The target is an iron-sulfur ([Fe-S])-binding protein from an unclassified Nitrospira, or possibly one domain of it. The site combines a short helical stretch, neighbouring strands and a glycine-rich loop, and the binder is a 121-residue nanobody. All structures here are models of the target and binder together, and every outcome is a prediction drawn from them, not a measurement.

Target sequence: MDTPETTTTPEPVVTLSESALKEVKRLINVQGIESGGLRLGVKGGGCSGLSYTINFDEKIGQYDQVFEFDGVRVIIDAKSAIYLQGTQLDYQKDLMGGNFKFVNPNANKTCGCGESFSA

Starting nanobody: QVQLVESGGGLVQAGGSLRLSCTASGYTDSIYIMAWYRQAPGKERELVAAINTNGNTYYADSVKGRFTISRDNTKNTVSLQMDSLKPEDTAVYYCNAVTHDSYYQKFYEFWGQGTQVTVSS

Residues are numbered sequentially along each chain, not by an antibody scheme. Each step alters the best design so far and is compared with it, and substitutions are carried forward only if the variant scores above it.

## Step 1: Phe107His

The binder's Phe107, in CDR3, rests against target Val42, Leu50, Ser51 and Tyr52. With Phe107His, the variant scores below the starting design. Histidine keeps only Leu50 and Tyr52, although binder Glu109 picks up target Gly45 and Gly49. A smaller, more polar ring probably suits this largely hydrophobic patch less well.

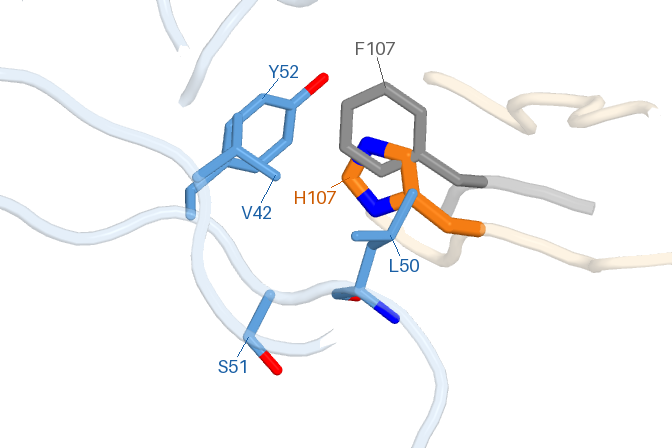
Phe107His beside target Val42, Leu50, Ser51 and Tyr52, with the old side chain in gray, the new one in orange and target residues in blue. These views use one predicted model apiece and draw its polar contacts as dashes; only those that persist from model to model count as bonds in the text.

## Step 2: Val98Gln and Glu109Val

Val98Gln and Glu109Val replace two CDR3 residues that both lean on target Leu50. The pair scores far below the starting design, and the model cannot place the binder with confidence. Polar glutamine may be a poor partner for leucine, but either substitution could be responsible.

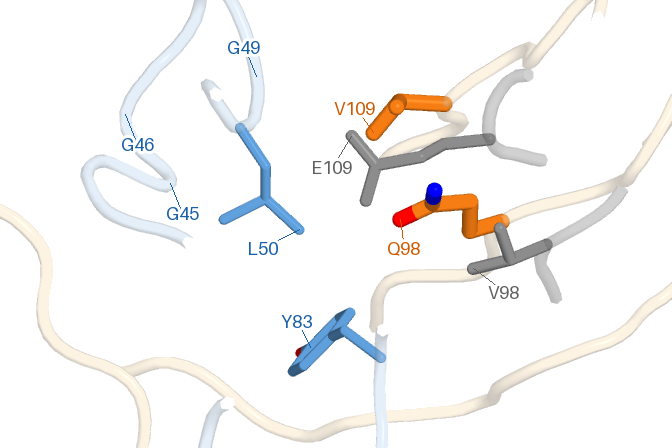
Glu109Val and Val98Gln near target Gly45, Gly46, Gly49, Leu50 and Tyr83.

## Step 3: Ser30Gln and Phe110Ile

Ser30Gln changes a CDR1 residue that grazes target Asn108, and Phe110Ile a CDR3 residue with no lasting target contact. The result is roughly level with the starting design. Neither new side chain holds on to the target, which likely explains the indifference, though binder Asn54 now meets target Gln85.

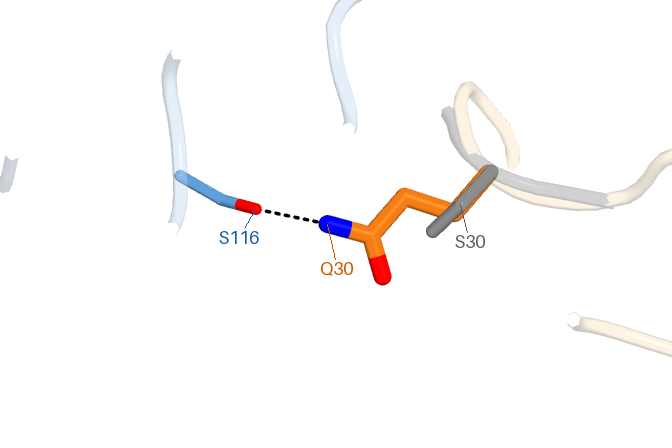
Ser30Gln near target Ser116, with the earlier binder superimposed on the new pose.

## Step 4: Tyr58Ile

In CDR2, Tyr58 lies against Ala78, Lys79 and Ile82 of the target's helix. Tyr58Ile scores far below the starting design and leaves the binding mode uncertain. Hydrophobicity alone seems insufficient here: a short, branched side chain probably cannot cover the helix as a flat ring does.

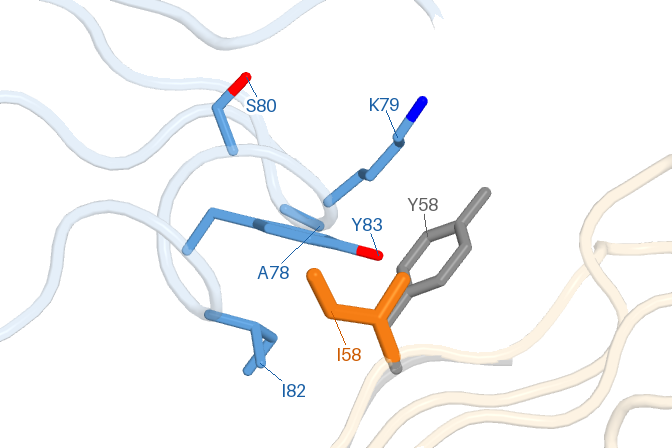
Tyr58Ile, overlaid on the earlier design's pose, by target Ala78, Lys79, Ile82 and Tyr83.

## Step 5: Tyr32Phe and Phe107Ile

The binder's Tyr32, in CDR1, sits against target Tyr83 and hydrogen-bonds to its backbone, while Phe107 covers the patch around target Leu50. Combining Tyr32Phe with Phe107Ile gives a variant that scores below the starting design, with no reliable placement. One substitution removes a hydrogen-bonding hydroxyl and the other an aromatic ring, and either loss could matter.

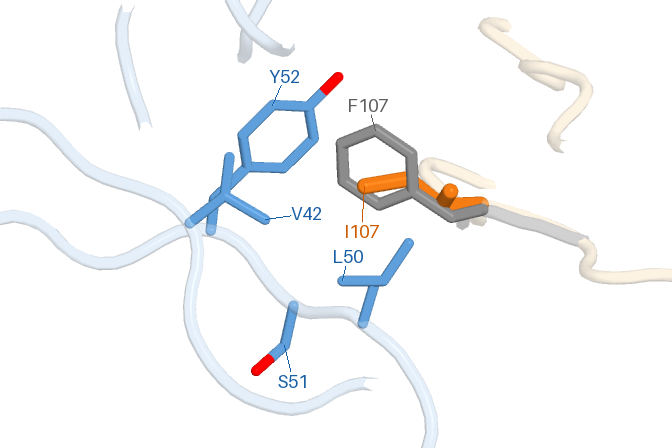
Phe107Ile, overlaid on the earlier design's pose, by target Val42, Leu50, Ser51 and Tyr52.

## Step 6: Phe107Leu

Phe107Leu puts an aliphatic side chain in place of the ring touching target Val42, Leu50, Ser51 and Tyr52. It scores below the starting design. Leucine keeps these contacts except for Ser51. Elsewhere, binder Tyr37 loses target Gly45, and Tyr32 gains a hydrogen bond to the backbone of target Gln85. Together with the histidine result, this suggests that the patch favors a side chain both broad and nonpolar.

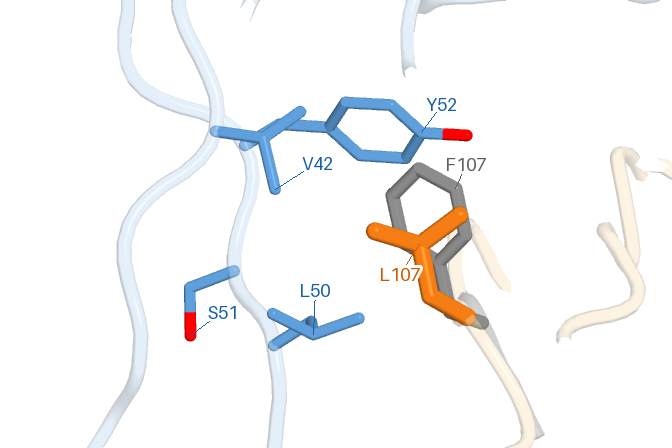
Phe107Leu against target Val42, Leu50, Ser51 and Tyr52.

## Step 7: Ser30Arg and Val98Asn

The binder's Ser30 only brushes target Asn108, whereas Val98 contacts target Leu50. Ser30Arg with Val98Asn scores below the starting design, and no dependable arrangement emerges. As in step 2, a polar amide replaces valine beside a leucine. That is a plausible cause, although the arginine cannot be excluded.

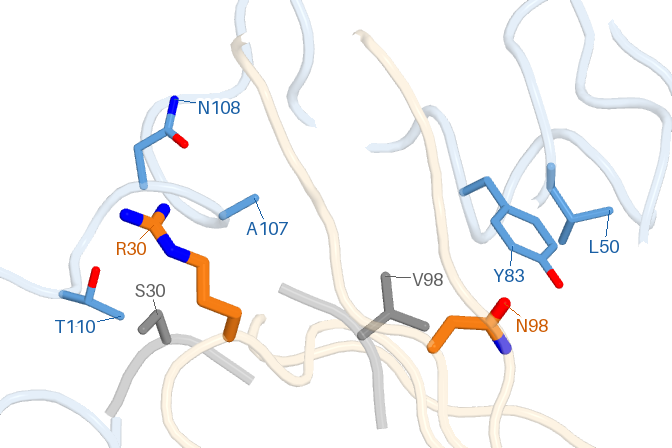
Val98Asn and Ser30Arg near target Leu50, Tyr83, Asn108 and Thr110.

## Step 8: Tyr27Arg and Tyr58Ala

Tyr27Arg alters a CDR1 residue in faint contact with target Thr110, and Tyr58Ala trims the ring lying on target Ala78, Lys79 and Ile82. This variant scores far below the starting design and cannot be positioned confidently. Losing the ring is the likelier cause, since replacing it alone in step 4 had a similar effect.

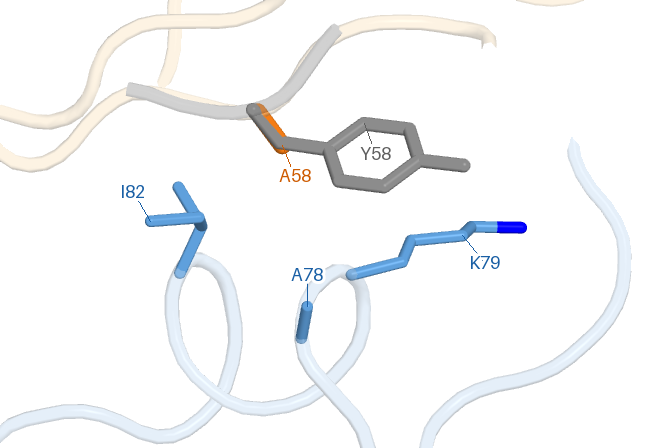
Tyr58Ala, overlaid on the earlier design's pose, by target Ala78, Lys79 and Ile82.

## Step 9: Asp29Glu and Tyr58Trp

Asp29Glu lengthens a CDR1 residue that skims target Asn108, while Tyr58Trp enlarges the ring on the target's helix. The two together score about the same as the starting design, so neither is kept. Glutamate still skims Asn108, and tryptophan retains target Ala78, Lys79 and Ile82. Position 58 appears to need an aromatic face, but not tyrosine specifically.

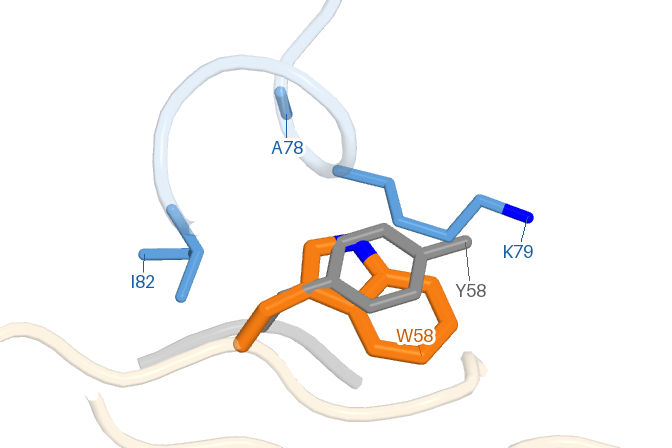
Asp29Glu is outside this close-up, which shows Tyr58Trp against target Ala78, Lys79 and Ile82.

## Step 10: Ser30Ala

Ser30Ala removes the hydroxyl from the binder residue that grazes target Asn108. The prediction is essentially unchanged. Alanine makes no persistent contact, and binder Gln105 stops packing against target Phe102 at no evident cost. Serine seems to contribute little at this edge of the interface.

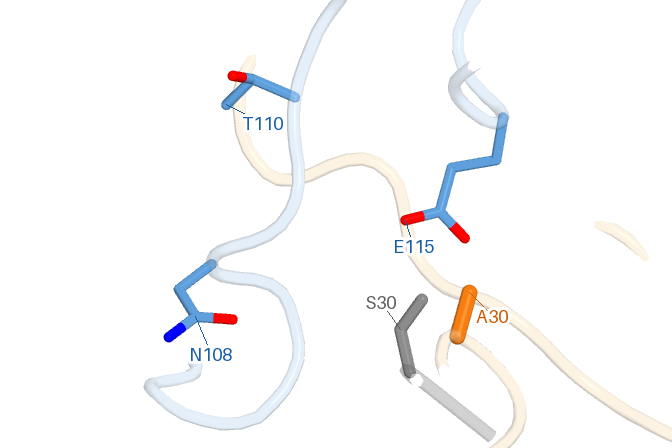
Ser30Ala near target Asn108, Thr110 and Glu115.

## Step 11: Ile33Ala and Tyr58Pro

The binder's Ile33 touches target Ile82 and Tyr83, and Tyr58 touches Ala78, Lys79 and Ile82 on the same helical stretch. Ile33Ala plus Tyr58Pro scores far below the starting design, with no trustworthy binding mode. Both remove surface that covered the helix, and proline may also distort the binder's backbone, so their shares cannot be separated.

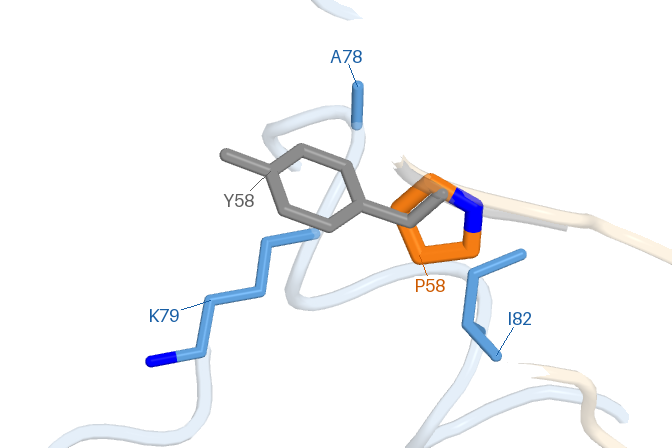
Tyr58Pro, overlaid on the earlier design's pose, by target Ala78, Lys79 and Ile82.

## Step 12: Tyr103Glu and Tyr108Leu

Tyr103Glu and Tyr108Leu replace two CDR3 tyrosines, the first just reaching target Lys101 and the second making no regular contact. The variant scores on a par with the starting design. Neither replacement engages the target steadily, though binder Asn54 gains target Gln85. Unlike the rings at 58 and 107, these two apparently do little for the interface.

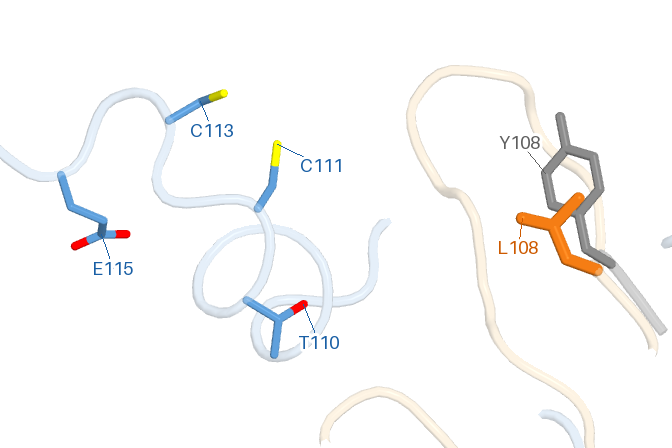
Tyr108Leu near target Thr110, Cys111, Cys113 and Glu115.

## Step 13: Ser102Tyr

In CDR3, Ser102 makes only glancing contact with target Asn104 and Ala107. Ser102Tyr scores above the starting design and becomes the best design so far. The new ring settles against target Thr87, Phe102, Val103 and Asn104, and the binder shifts its pose. Binder Tyr32 and His100 gain hydrogen bonds to the backbones of target Gln85 and Tyr83, respectively, and Asn54 packs against Gln85. Tyrosine probably fills a surface that serine was too short to cover.

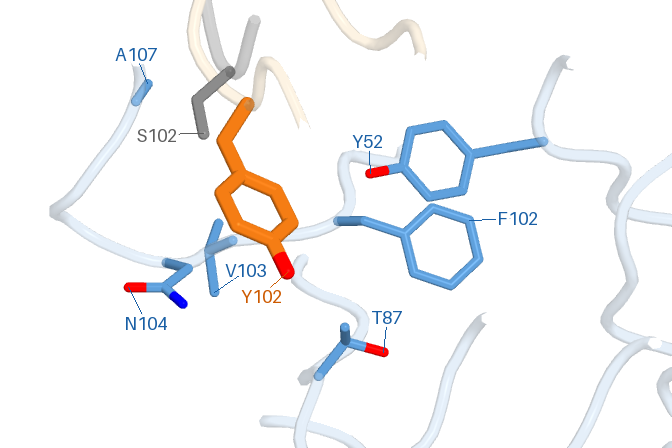
Ser102Tyr among target Tyr52, Thr87, Phe102, Val103 and Asn104.

## Step 14: Asp101Ser and Tyr103Trp

Asp101Ser and Tyr103Trp flank the binder's new Tyr102, at positions with no stable target contact. The pair scores below the best design so far. Serine stays clear of the target and tryptophan merely brushes target Ser118, yet the pose moves. Binder His100 loses its hydrogen bond to target Tyr83, and Gln105 its packing against target Phe102. The effect may be indirect, through the shape of CDR3.

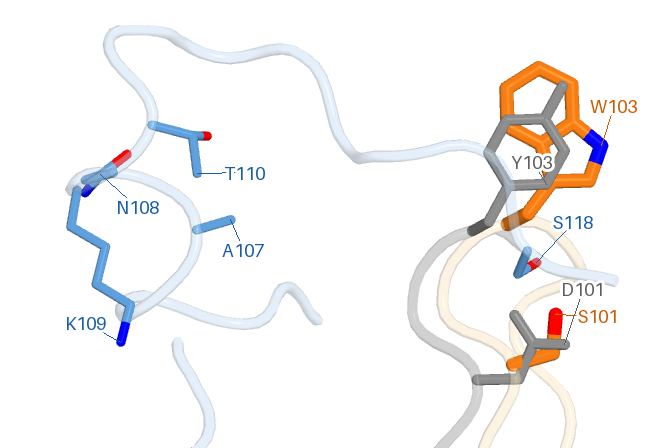
Tyr103Trp and Asp101Ser near target Ala107, Asn108, Lys109, Thr110 and Ser118.

## Step 15: Tyr102Ala

Tyr102Ala shortens the binder side chain resting on target Thr87, Phe102, Val103 and Asn104. The variant scores far below the best design so far. Alanine makes no lasting contact and the pose shifts. Although binder Tyr58 gains packing against target Ile82, Asn52 and Asn54 lose contacts with target Gln85, and His100 its bond to target Tyr83. The ring at 102 thus seems to steady contacts well beyond its own.

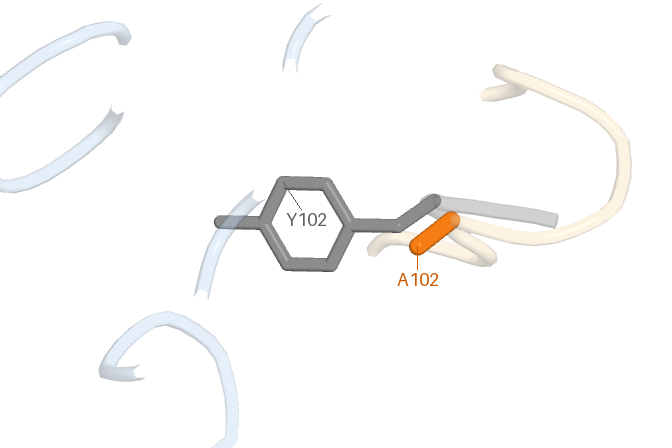
Tyr102Ala, with the earlier binder superimposed on the new pose and no target residue within drawing range.

## Step 16: Tyr32Trp and His100Arg

The binder's Tyr32 lies against target Tyr83 and hydrogen-bonds to the backbone of Gln85. His100 packs against and hydrogen-bonds to target Tyr52, and also bonds to the Tyr83 backbone. Tyr32Trp with His100Arg scores above the best design so far, and both are carried forward alongside Tyr102.

Tryptophan packs against target Tyr83 and Gln85, with hydrogen bonds to the backbones of Ile82 and Tyr83. Arginine gives up Tyr52 but bonds to Thr87 and the backbones of Tyr83 and Gln85. Binder Tyr102 also gains a bond to Thr87, and Tyr58 gains packing against Ile82 as Asn52 loses it. Backbone carbonyls near a helix end are often free to accept hydrogen bonds, which may suit these large donors, but neither substitution is tested alone.

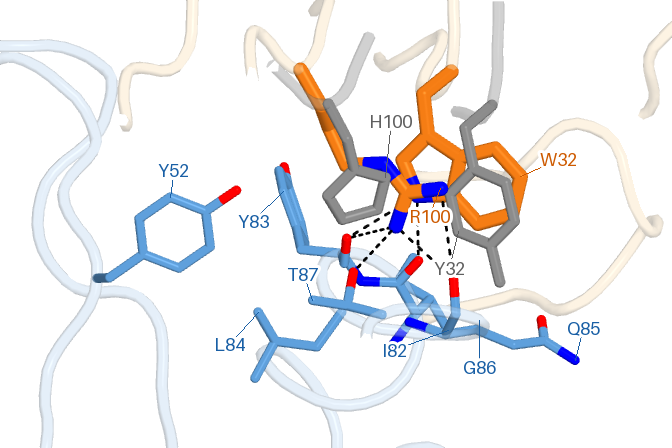
His100Arg and Tyr32Trp around target Tyr52, Ile82, Tyr83, Gln85 and Thr87.

## Step 17: Phe107Met and Glu109Phe

Phe107Met changes the binder's ring on target Val42, Leu50, Ser51 and Tyr52, and Glu109Phe its neighbour on Leu50. Together they score far below the best design so far. Methionine trades Ser51 for target Tyr83 and forms a backbone hydrogen bond with Leu50. Phenylalanine spreads along target Cys47 to Leu50, bonding backbone to backbone with Ser48, while binder Trp111 bonds to Cys47.

Meanwhile, binder Tyr37 loses target Gly46, Val98 loses Leu50, and Arg100 loses its bond to Tyr83. The new contacts may come at the expense of better ones, though they do not readily explain so large a drop.

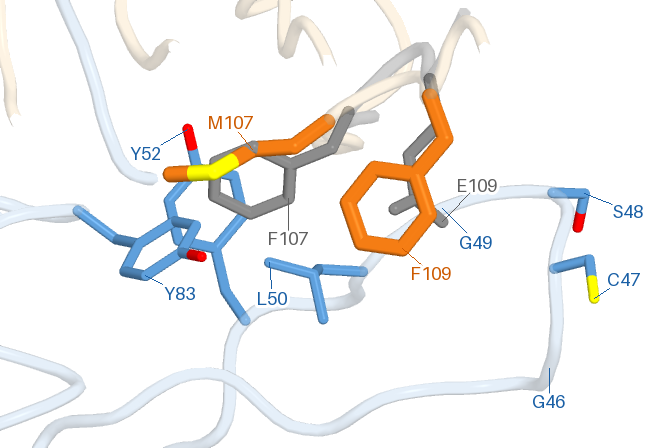
Phe107Met and Glu109Phe along target Gly46 to Leu50, Tyr52 and Tyr83.

## Step 18: Arg100Ser and Tyr102Leu

The binder's Arg100 hydrogen-bonds to target Tyr83, Gln85 and Thr87, while Tyr102 bonds to Thr87 and covers Phe102 to Asn104. Arg100Ser with Tyr102Leu scores below the best design so far. Serine only grazes target Tyr52, and leucine keeps Phe102, Val103 and Asn104 but loses Thr87. Binder Asn54 also stops packing against target Gln85. New contacts from binder Arg45 to target Gly46 and from Gln105 to target Tyr52 apparently cannot offset the missing hydrogen bonds.

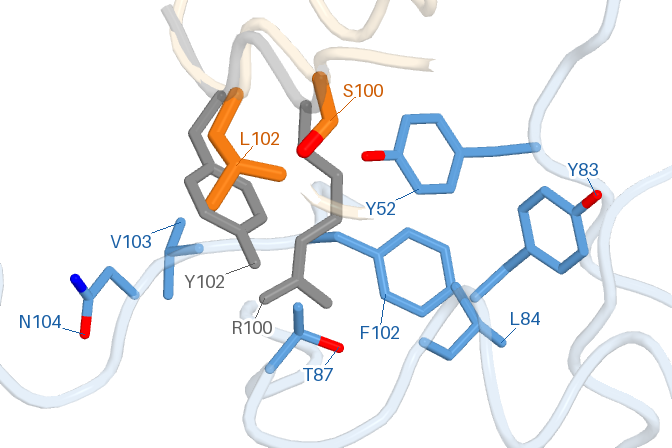
Tyr102Leu and Arg100Ser near target Tyr52, Tyr83, Thr87, Phe102, Val103 and Asn104.

## Step 19: Asn54Tyr and Tyr104Arg

Asn54Tyr replaces a CDR2 residue that packs against and hydrogen-bonds to target Gln85, and Tyr104Arg a CDR3 residue without a consistent contact. The variant scores about level with the best design so far and is not kept. Tyrosine retains only the packing, and arginine just reaches target Glu115. Binder Asn52 regains target Ile82, but Trp32 loses its bond to Ile82, Tyr58 its packing there, and Arg100 its bond to Tyr83. The contacts do not explain why these losses cost so little.

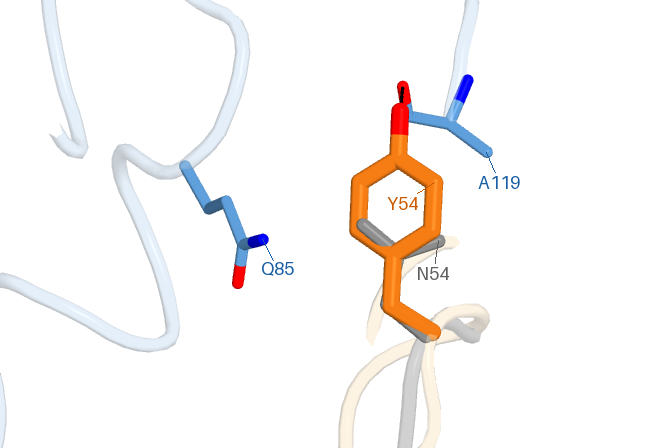
Asn54Tyr near target Gln85 and Ala119.

## What the predictions favor

The best design overall is that of step 16, carrying Tyr32Trp, His100Arg and Ser102Tyr. It scores far above the starting nanobody, and its interface is modelled with confidence.

Final nanobody: QVQLVESGGGLVQAGGSLRLSCTASGYTDSIWIMAWYRQAPGKERELVAAINTNGNTYYADSVKGRFTISRDNTKNTVSLQMDSLKPEDTAVYYCNAVTRDYYYQKFYEFWGQGTQVTVSS

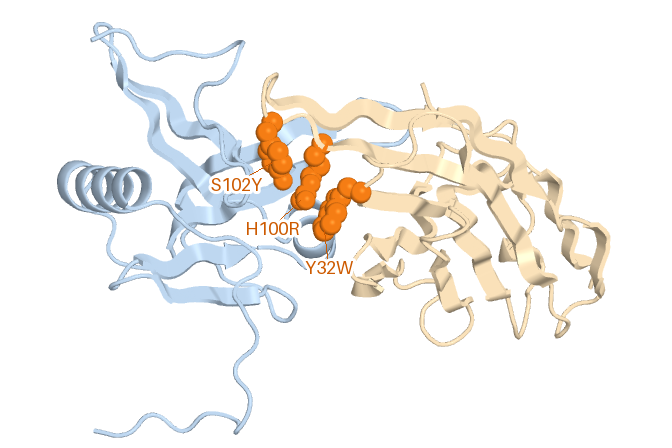
The whole final complex, with the target in pale blue, the binder in pale orange and side chains that differ from the start as orange spheres.

The predictions favor aromatic side chains at three binder positions: tyrosine or tryptophan at 58 on target Ala78, Lys79 and Ile82; phenylalanine at 107 on target Val42 and Leu50 to Tyr52; and tyrosine at 102 on target Thr87 and Phe102 to Asn104. Trp32 and Arg100 are favored as a pair, supplying hydrogen bonds along target Ile82 to Thr87. Nonpolar Ile33 and Val98 look worth keeping, though they are changed only alongside other residues.

Peripheral binder positions such as 29, 30, 108 and 110 tolerate some changes but show no gain. The models argue against non-aromatic residues at 58, small ones at 102, and histidine or aliphatic replacements at 107. More tentatively, they disfavor polar amides at 98, disturbing the residues that flank Tyr102, and adding bulk at 109 against the target's glycine-rich loop.